Side chain changes in a minibinder against an NTP pyrophosphohydrolase

A tryptophan on a loop marks the binding site of this target, an NTP pyrophosphohydrolase from Oceanospirillales. The site also offers a cluster of lysines and arginines, several acidic side chains and a small hydrophobic patch. A 91-residue minibinder meets them mainly through its second and third helices. All structures and outcomes here are computed predictions, plausible but unconfirmed by measurement.

Target sequence: MKFESGDKRFKFRSVAVIIHNGHVLLHKVVKGDFWALPGGKVEFFEFSHTTLIRELEEELGVAANIVRPLWFVEDFYARGGVKSHEIATYYLTTLQDPNAIPFGQDVRGLEQDVNIVFRWVKLADVASLNLWPQFLKERLTALPQEVEFIHINELK

Starting binder sequence: MTLEEIIQLVRSLEAKAEAELAKAEAMGEKGKRGVRLFKRLLDLLDDFEDYLYRYVKGASPAQLARLYAYYQSLERSFQKIRASAERDYHQ

The two are predicted to dock like this:
Amino acid sequence: MKFESGDKRFKFRSVAVIIHNGHVLLHKVVKGDFWALPGGKVEFFEFSHTTLIRELEEELGVAANIVRPLWFVEDFYARGGVKSHEIATYYLTTLQDPNAIPFGQDVRGLEQDVNIVFRWVKLADVASLNLWPQFLKERLTALPQEVEFIHINELK
Amino acid sequence: MTLEEIIQLVRSLEAKAEAELAKAEAMGEKGKRGVRLFKRLLDLLDDFEDYLYRYVKGASPAQLARLYAYYQSLERSFQKIRASAERDYHQ
Repeated sequence: MKFESGDKRFKFRSVAVIIHNGHVLLHKVVKGDFWALPGGKVEFFEFSHTTLIRELEEELGVAANIVRPLWFVEDFYARGGVKSHEIATYYLTTLQDPNAIPFGQDVRGLEQDVNIVFRWVKLADVASLNLWPQFLKERLTALPQEVEFIHINELK
Repeated sequence: MTLEEIIQLVRSLEAKAEAELAKAEAMGEKGKRGVRLFKRLLDLLDDFEDYLYRYVKGASPAQLARLYAYYQSLERSFQKIRASAERDYHQ
């Protein structure tokens, strides 16, 4: 969900960390060069883990299990003349059938009119990618045992 | 092309996608796919705008060209979604 009030903005999204055989599932816009984890905005009266089950079914037609929370991220940043306050919830997630998304190739989302591809990327290679947000480059290879709260303030 | 010009193109495309979302919402059952797809596009545009403001500093001409190509990919998605939605409205 996203709200604006004057020069202030609030955003709540949920993010899936899907790991299989030393690879993480990432996506990007076709011909783009910045990568992100799958996920989406949390809808009203939807639990943030339910968001991931819905988004993965809609985007890829795959069933998923939510294993545990990893990170709760609170993030303050400028966006032109607007100050954003974002909450993002990160969950360790598994696909019920990980072979539904094959290794070694780009996989298009179910809606071909949306120009997104998905790819299994080796965890060893994520630090060399243009991966957003940047804290993931160091943290994806060493997941926390218990949920960690991360606070980012780019407003100073 | 400057970073600010790319940001303004993204904002313009967001406004167009918001107008198309409102149109799809008014179409009832025939608009359901349009609503889903324009919402998805708006999420991508929102994330791209955040990226442009937060992480692109002092972009080279080569980086600006890649960012513009990214915008063009989203603009193509908008055109395809709009055409598909219009077909749905008229079935």

Every change is made in the binder. Each design is compared with the working design, the best one so far, which at first is the starting sequence.

1. Problem: Are D43P in helix 2 and S73L in helix 3 predicted to leave the target bound more firmly than the working design does? Solution: No, less firmly. Binder Asp43 forms a salt bridge with target Lys41, whereas proline makes no lasting contact. Binder Leu73 rests against target Val29 and Lys31 but lacks the serine's hydrogen bonds to target Val30 and Asn115. Lost polar contacts or a helix strained by proline could be responsible, though neither change is tested alone. Both are dropped.

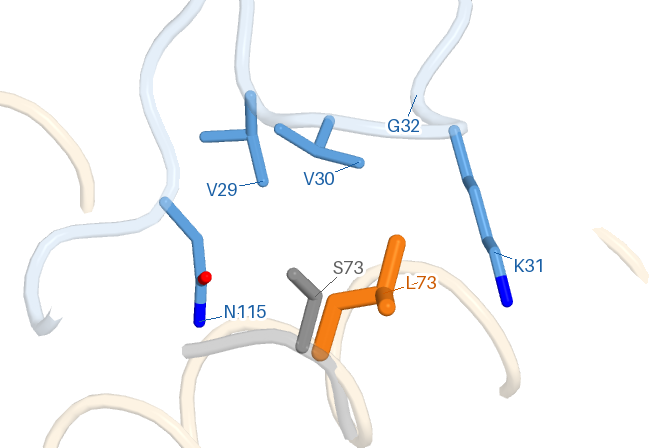
S73L is shown with the old side chain in gray, the new one in orange, and target residues including Val29, Val30, Lys31 and Asn115 in blue. Here and below, any dashes link polar atoms that lie close in one sampled model; the text follows the consensus of the predictions, so the two can differ.

2. Problem: Explain how R76E, in helix 3, changes predicted binding. Solution: It boosts binding in the model. Arginine and glutamate both merely graze target Asn115, and elsewhere binder Arg40 loses touch with target Val114 and binder Ser73 loses its hydrogen bond to target Val30. These contacts do not explain the gain. R76E enters the working design.

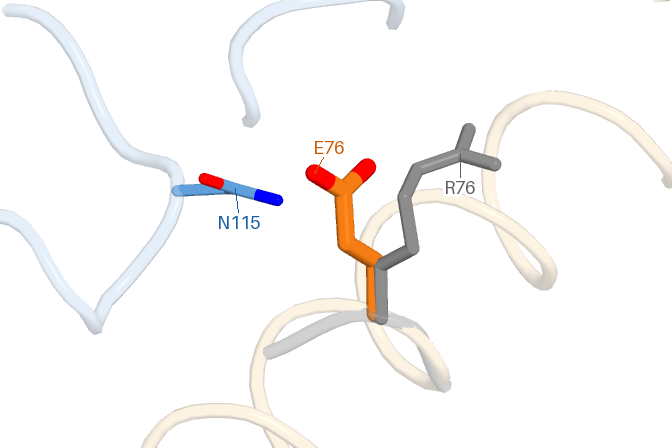
R76E is shown beside target Asn115.

3. Problem: Say what R36M, in helix 2, does to the modelled interaction. Solution: Nothing notable; the interaction holds. Methionine lies against target Glu58 and Glu111 as the arginine does, but cannot form its salt bridge with Glu111. Binder Arg40 gains salt bridges with target Glu55 and Glu58, which may compensate. The working design keeps Arg36.

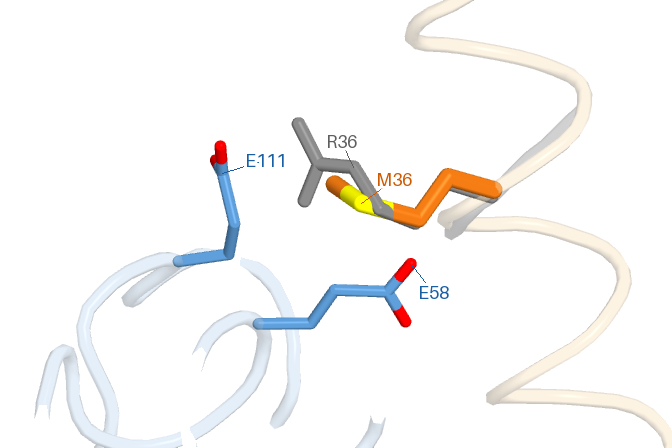
R36M is shown with target Glu58 and Glu111.

4. Problem: Is the E14M variant, altered in helix 1, expected to bind less or more avidly than the working design? Solution: About equally avidly. Binder Glu14 pairs with target Arg79, while methionine only brushes target Lys2. The lost salt bridge may be dispensable because acidic residues on binder helix 2 also engage that arginine. The change is set aside.

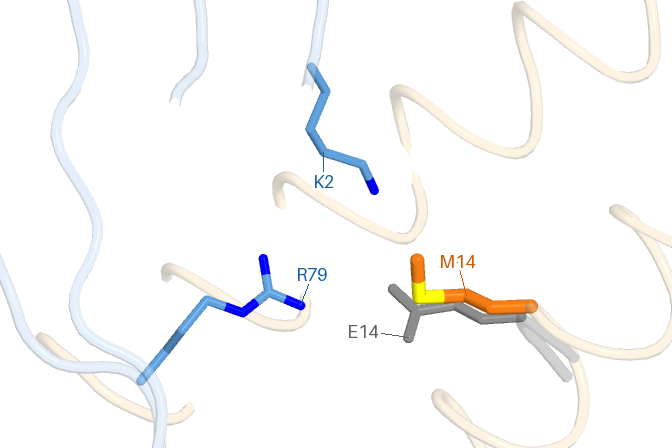
E14M is shown with target Lys2 and Arg79.

5. Problem: Does L37Y, in helix 2, leave the target bound more firmly in the model? Solution: No, about as firmly. The leucine sits against target Glu111, and the larger tyrosine reaches target Asp113 too. Binder Arg40 gains salt bridges, including one with target Glu111, while binder Arg33 loses its own to that residue. The contacts seem to be redistributed without net benefit, and the binder keeps Leu37.

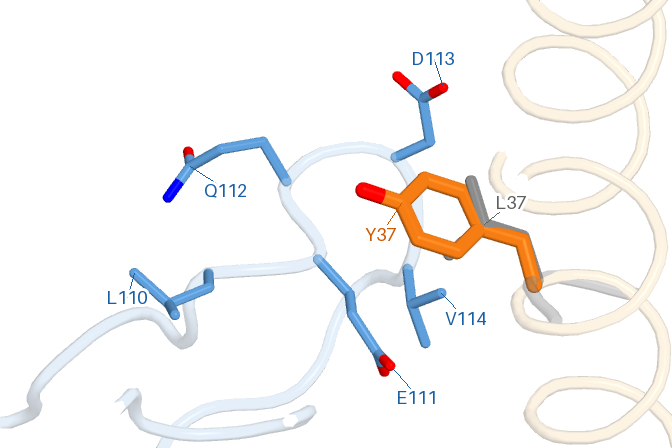
L37Y is shown with the target stretch from Leu110 to Val114.

6. Problem: Explain briefly how Y55G in helix 2 and Y70H in helix 3 change predicted binding. Solution: Together they boost it. Binder Tyr55 leans on the loop tryptophan, target Trp132, which glycine hardly reaches. Binder His70 keeps the tyrosine's contacts with target Val29, Gly32 and Phe34 and adds a hydrogen bond to the backbone of target Asp33. Binder Tyr51 also gains a hydrogen bond to that aspartate, although some salt bridges lapse elsewhere. A smaller polar ring may suit this loop better, but the credit cannot be divided between the changes. Both join R76E in the working design.

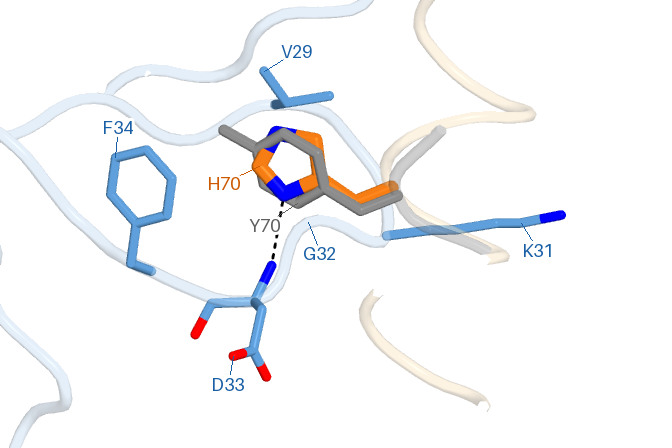
Y70H is shown with target Val29, Gly32, Asp33 and Phe34.

7. Problem: Say what R40M and G55A, both in helix 2, do to the computed interaction. Solution: Very little; it holds. Binder Met40 gives up the arginine's salt bridge with target Glu59 and nestles against target Glu58, Glu59 and Val114. Binder Ala55 restores packing with target Trp132. Added nonpolar contact may offset the lost charge pair. Neither change is kept.

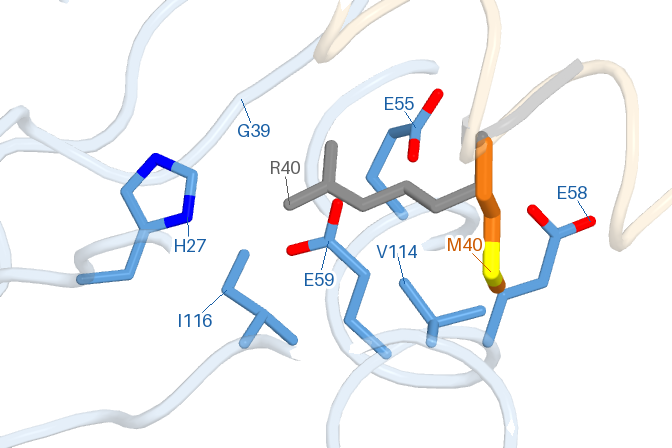
R40M is shown with target residues including Glu58, Glu59 and Val114.

8. Problem: Is the variant with R54L in helix 2 and L67F in helix 3 predicted to bind less or more avidly? Solution: About equally avidly. Binder Leu54 keeps the arginine's packing against target Tyr77 and Trp132 but loses its salt bridges with target Asp75 and Glu154. Binder Phe67 touches target Asp33, as the original leucine does. Covering the aromatic rings may matter more here than pairing the charges. The working design is unchanged.

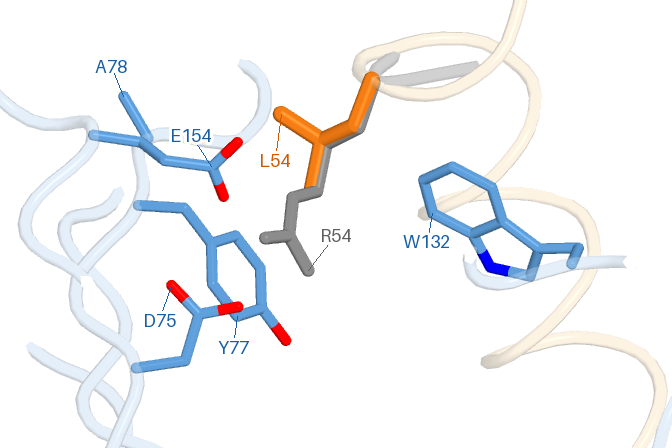
R54L is shown with target Asp75, Tyr77, Trp132 and Glu154.

9. Problem: Would F48L in helix 2 and K80R in helix 3 be expected to hold the target more firmly? Solution: No, about as firmly. Either side chain at binder position 48 only skims target Phe34. Binder Arg80 stays against target Asp113 and adds a hydrogen bond to target Asn115, but its positive charge comes near target Arg108, which may cancel the benefit. Neither change goes forward.

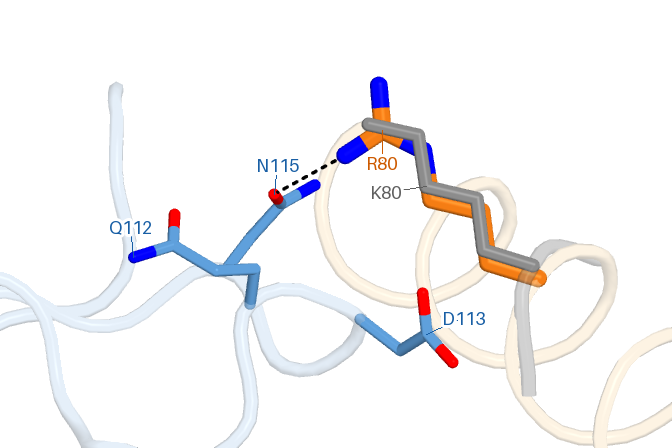
K80R is shown with target Gln112, Asp113 and Asn115.

10. Problem: Explain how D50W and R54V, both in helix 2, change modelled binding. Solution: They leave it much as is. Binder Asp50 forms salt bridges with target Lys11 and Arg79 and a hydrogen bond to target Tyr77, but lies near the like charge of target Glu86. Tryptophan instead spreads over target Arg13, Tyr77, Trp132 and Pro133. Binder Val54 retains contact with the aromatic rings while losing the arginine's salt bridges. Broader packing and less repulsion plausibly balance the polar losses. The pair is not adopted.

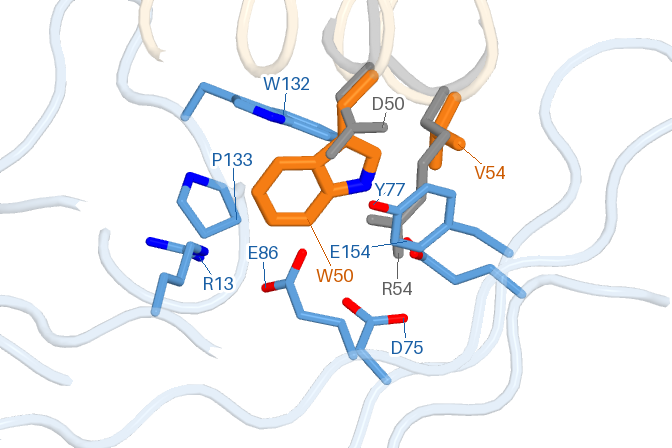
D50W and R54V are shown with target residues including Arg13, Tyr77, Trp132 and Glu154.

11. Problem: Say what G55E in helix 2 and S73D in helix 3 do to the predicted interaction. Solution: Nothing notable; it stays about level. Unlike glycine, binder Glu55 hydrogen bonds to target Trp132 and Gln134. Binder Asp73 bonds to the backbone of target Lys31 rather than Val30 and fits against target Val29, Lys31 and Asn115. The extra contacts bring no clear gain, perhaps because carboxylates are costly to strip of water. The binder keeps Gly55 and Ser73.

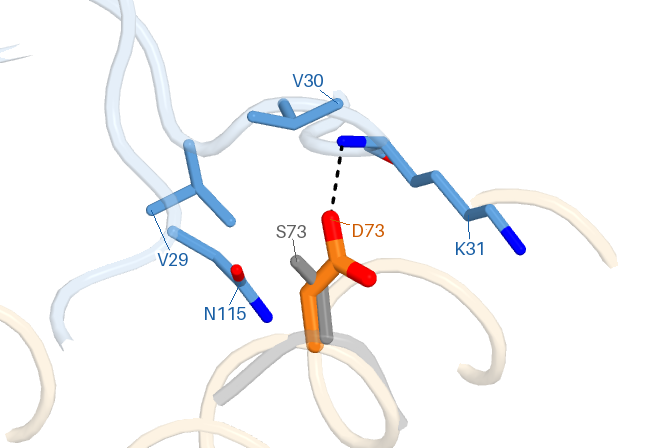
S73D is shown with target Val29, Val30, Lys31 and Asn115.

12. Problem: Does the model have the Y53Q variant, altered in helix 2, binding less or more avidly? Solution: About equally avidly. The tyrosine lies across target Arg79 and Gly80. Glutamine still touches that arginine and hydrogen bonds to the glycine's backbone, so an aromatic ring seems optional here. Binder Tyr53 remains.

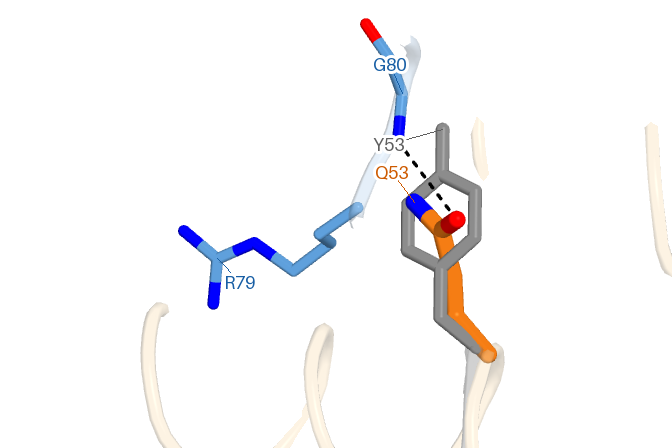
Y53Q is shown with target Arg79 and Gly80.

13. Problem: Are R40M in helix 2 and K80Q in helix 3 predicted to leave the target bound more firmly? Solution: No, about as firmly. Binder Met40 again trades a salt bridge for wider packing, and binder Gln80 meets target Asp113 as the lysine does. A positive charge appears inessential at both positions. The working design stays as it is.

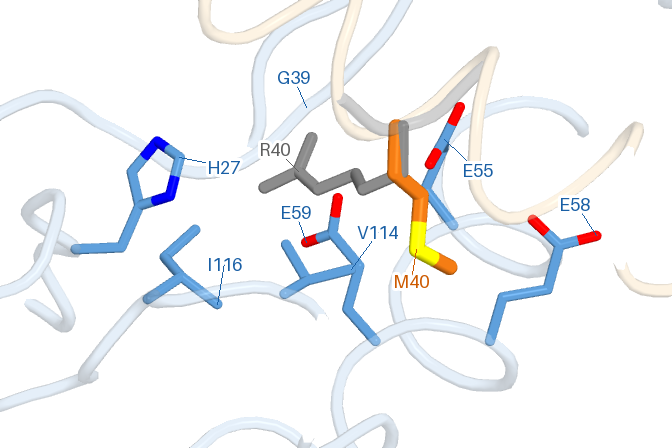
R40M is shown amid target Glu55, Glu58, Glu59, Val114 and Ile116.

14. Problem: Explain briefly how D46E in helix 2 and Q63M in helix 3 change computed binding. Solution: They leave it essentially as is. Binder Glu46 keeps the aspartate's salt bridges with target Lys11 and Lys41 and exchanges target Arg79 for Lys2, suggesting that this basic cluster accepts either acid. Binder Met63 loses the glutamine's hydrogen bond to target Asp33 and finds no stable partner. Neither change is retained.

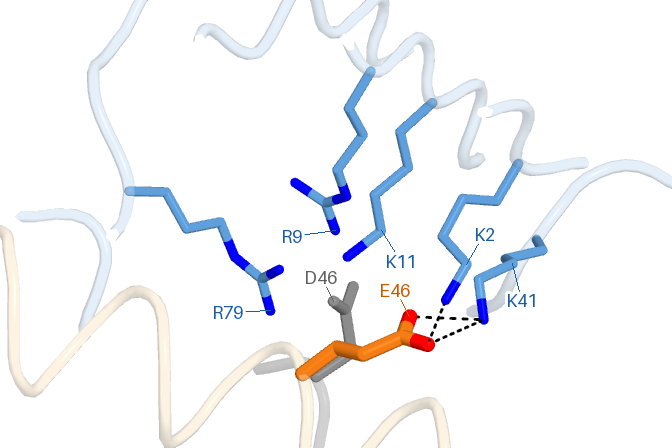
D46E is shown with target Lys2, Arg9, Lys11, Lys41 and Arg79.

15. Problem: Say what Y53E, in helix 2, does to the modelled interaction. Solution: Nothing notable; the interaction holds. Like glutamine, glutamate preserves the tyrosine's contact with target Arg79 and bonds to the backbone of target Gly80, forming no salt bridge despite its charge. Binder Asp50 loses its contacts with target Lys11 and Tyr77 at no evident net cost. The change is left out.

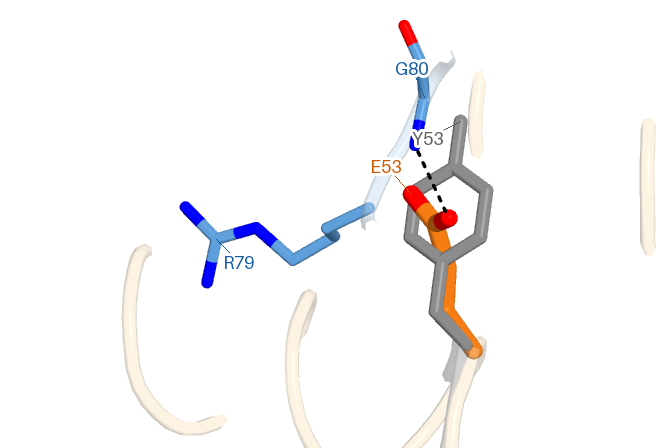
Y53E is shown with target Arg79 and Gly80.

The best design overall carries Y55G, Y70H and R76E, and the predictions rank it far above the starting binder.

Final binder sequence: MTLEEIIQLVRSLEAKAEAELAKAEAMGEKGKRGVRLFKRLLDLLDDFEDYLYRGVKGASPAQLARLYAHYQSLEESFQKIRASAERDYHQ

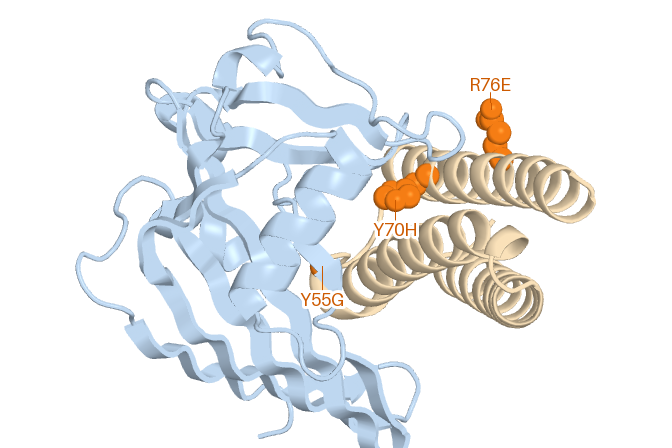
The final complex is shown with the target in pale blue, the binder in pale orange and the side chains that differ from the start as orange spheres.

The predictions favor a binder whose helix 2 presents acids to the target's basic cluster, with binder Asp43, Asp46, Glu49 and Asp50 facing target Lys11, Lys41 and Arg79. Binder Tyr51 and Arg54 cover the aromatic surface formed by target Phe34, Tyr77 and Trp132. On helix 3, binder His70 and Leu74 meet the patch around target Val29, while the small hydroxyl side chains of binder Ser73 and Ser77 bond to target loop backbones. Binder positions 49, 51, 74 and 77 are never varied, so their importance is inferred from contacts alone.

The favored changes to the binder are glutamate at 76 and the combination of glycine at 55 with histidine at 70. Its positions 14, 36, 40 and 54 accept nonpolar side chains, as does 50 when changed along with 54, so an individual salt bridge is often expendable and extra contacts do not guarantee stronger predicted binding. The combination to avoid is proline at 43 with leucine at 73, which removes polar contacts from both binding helices.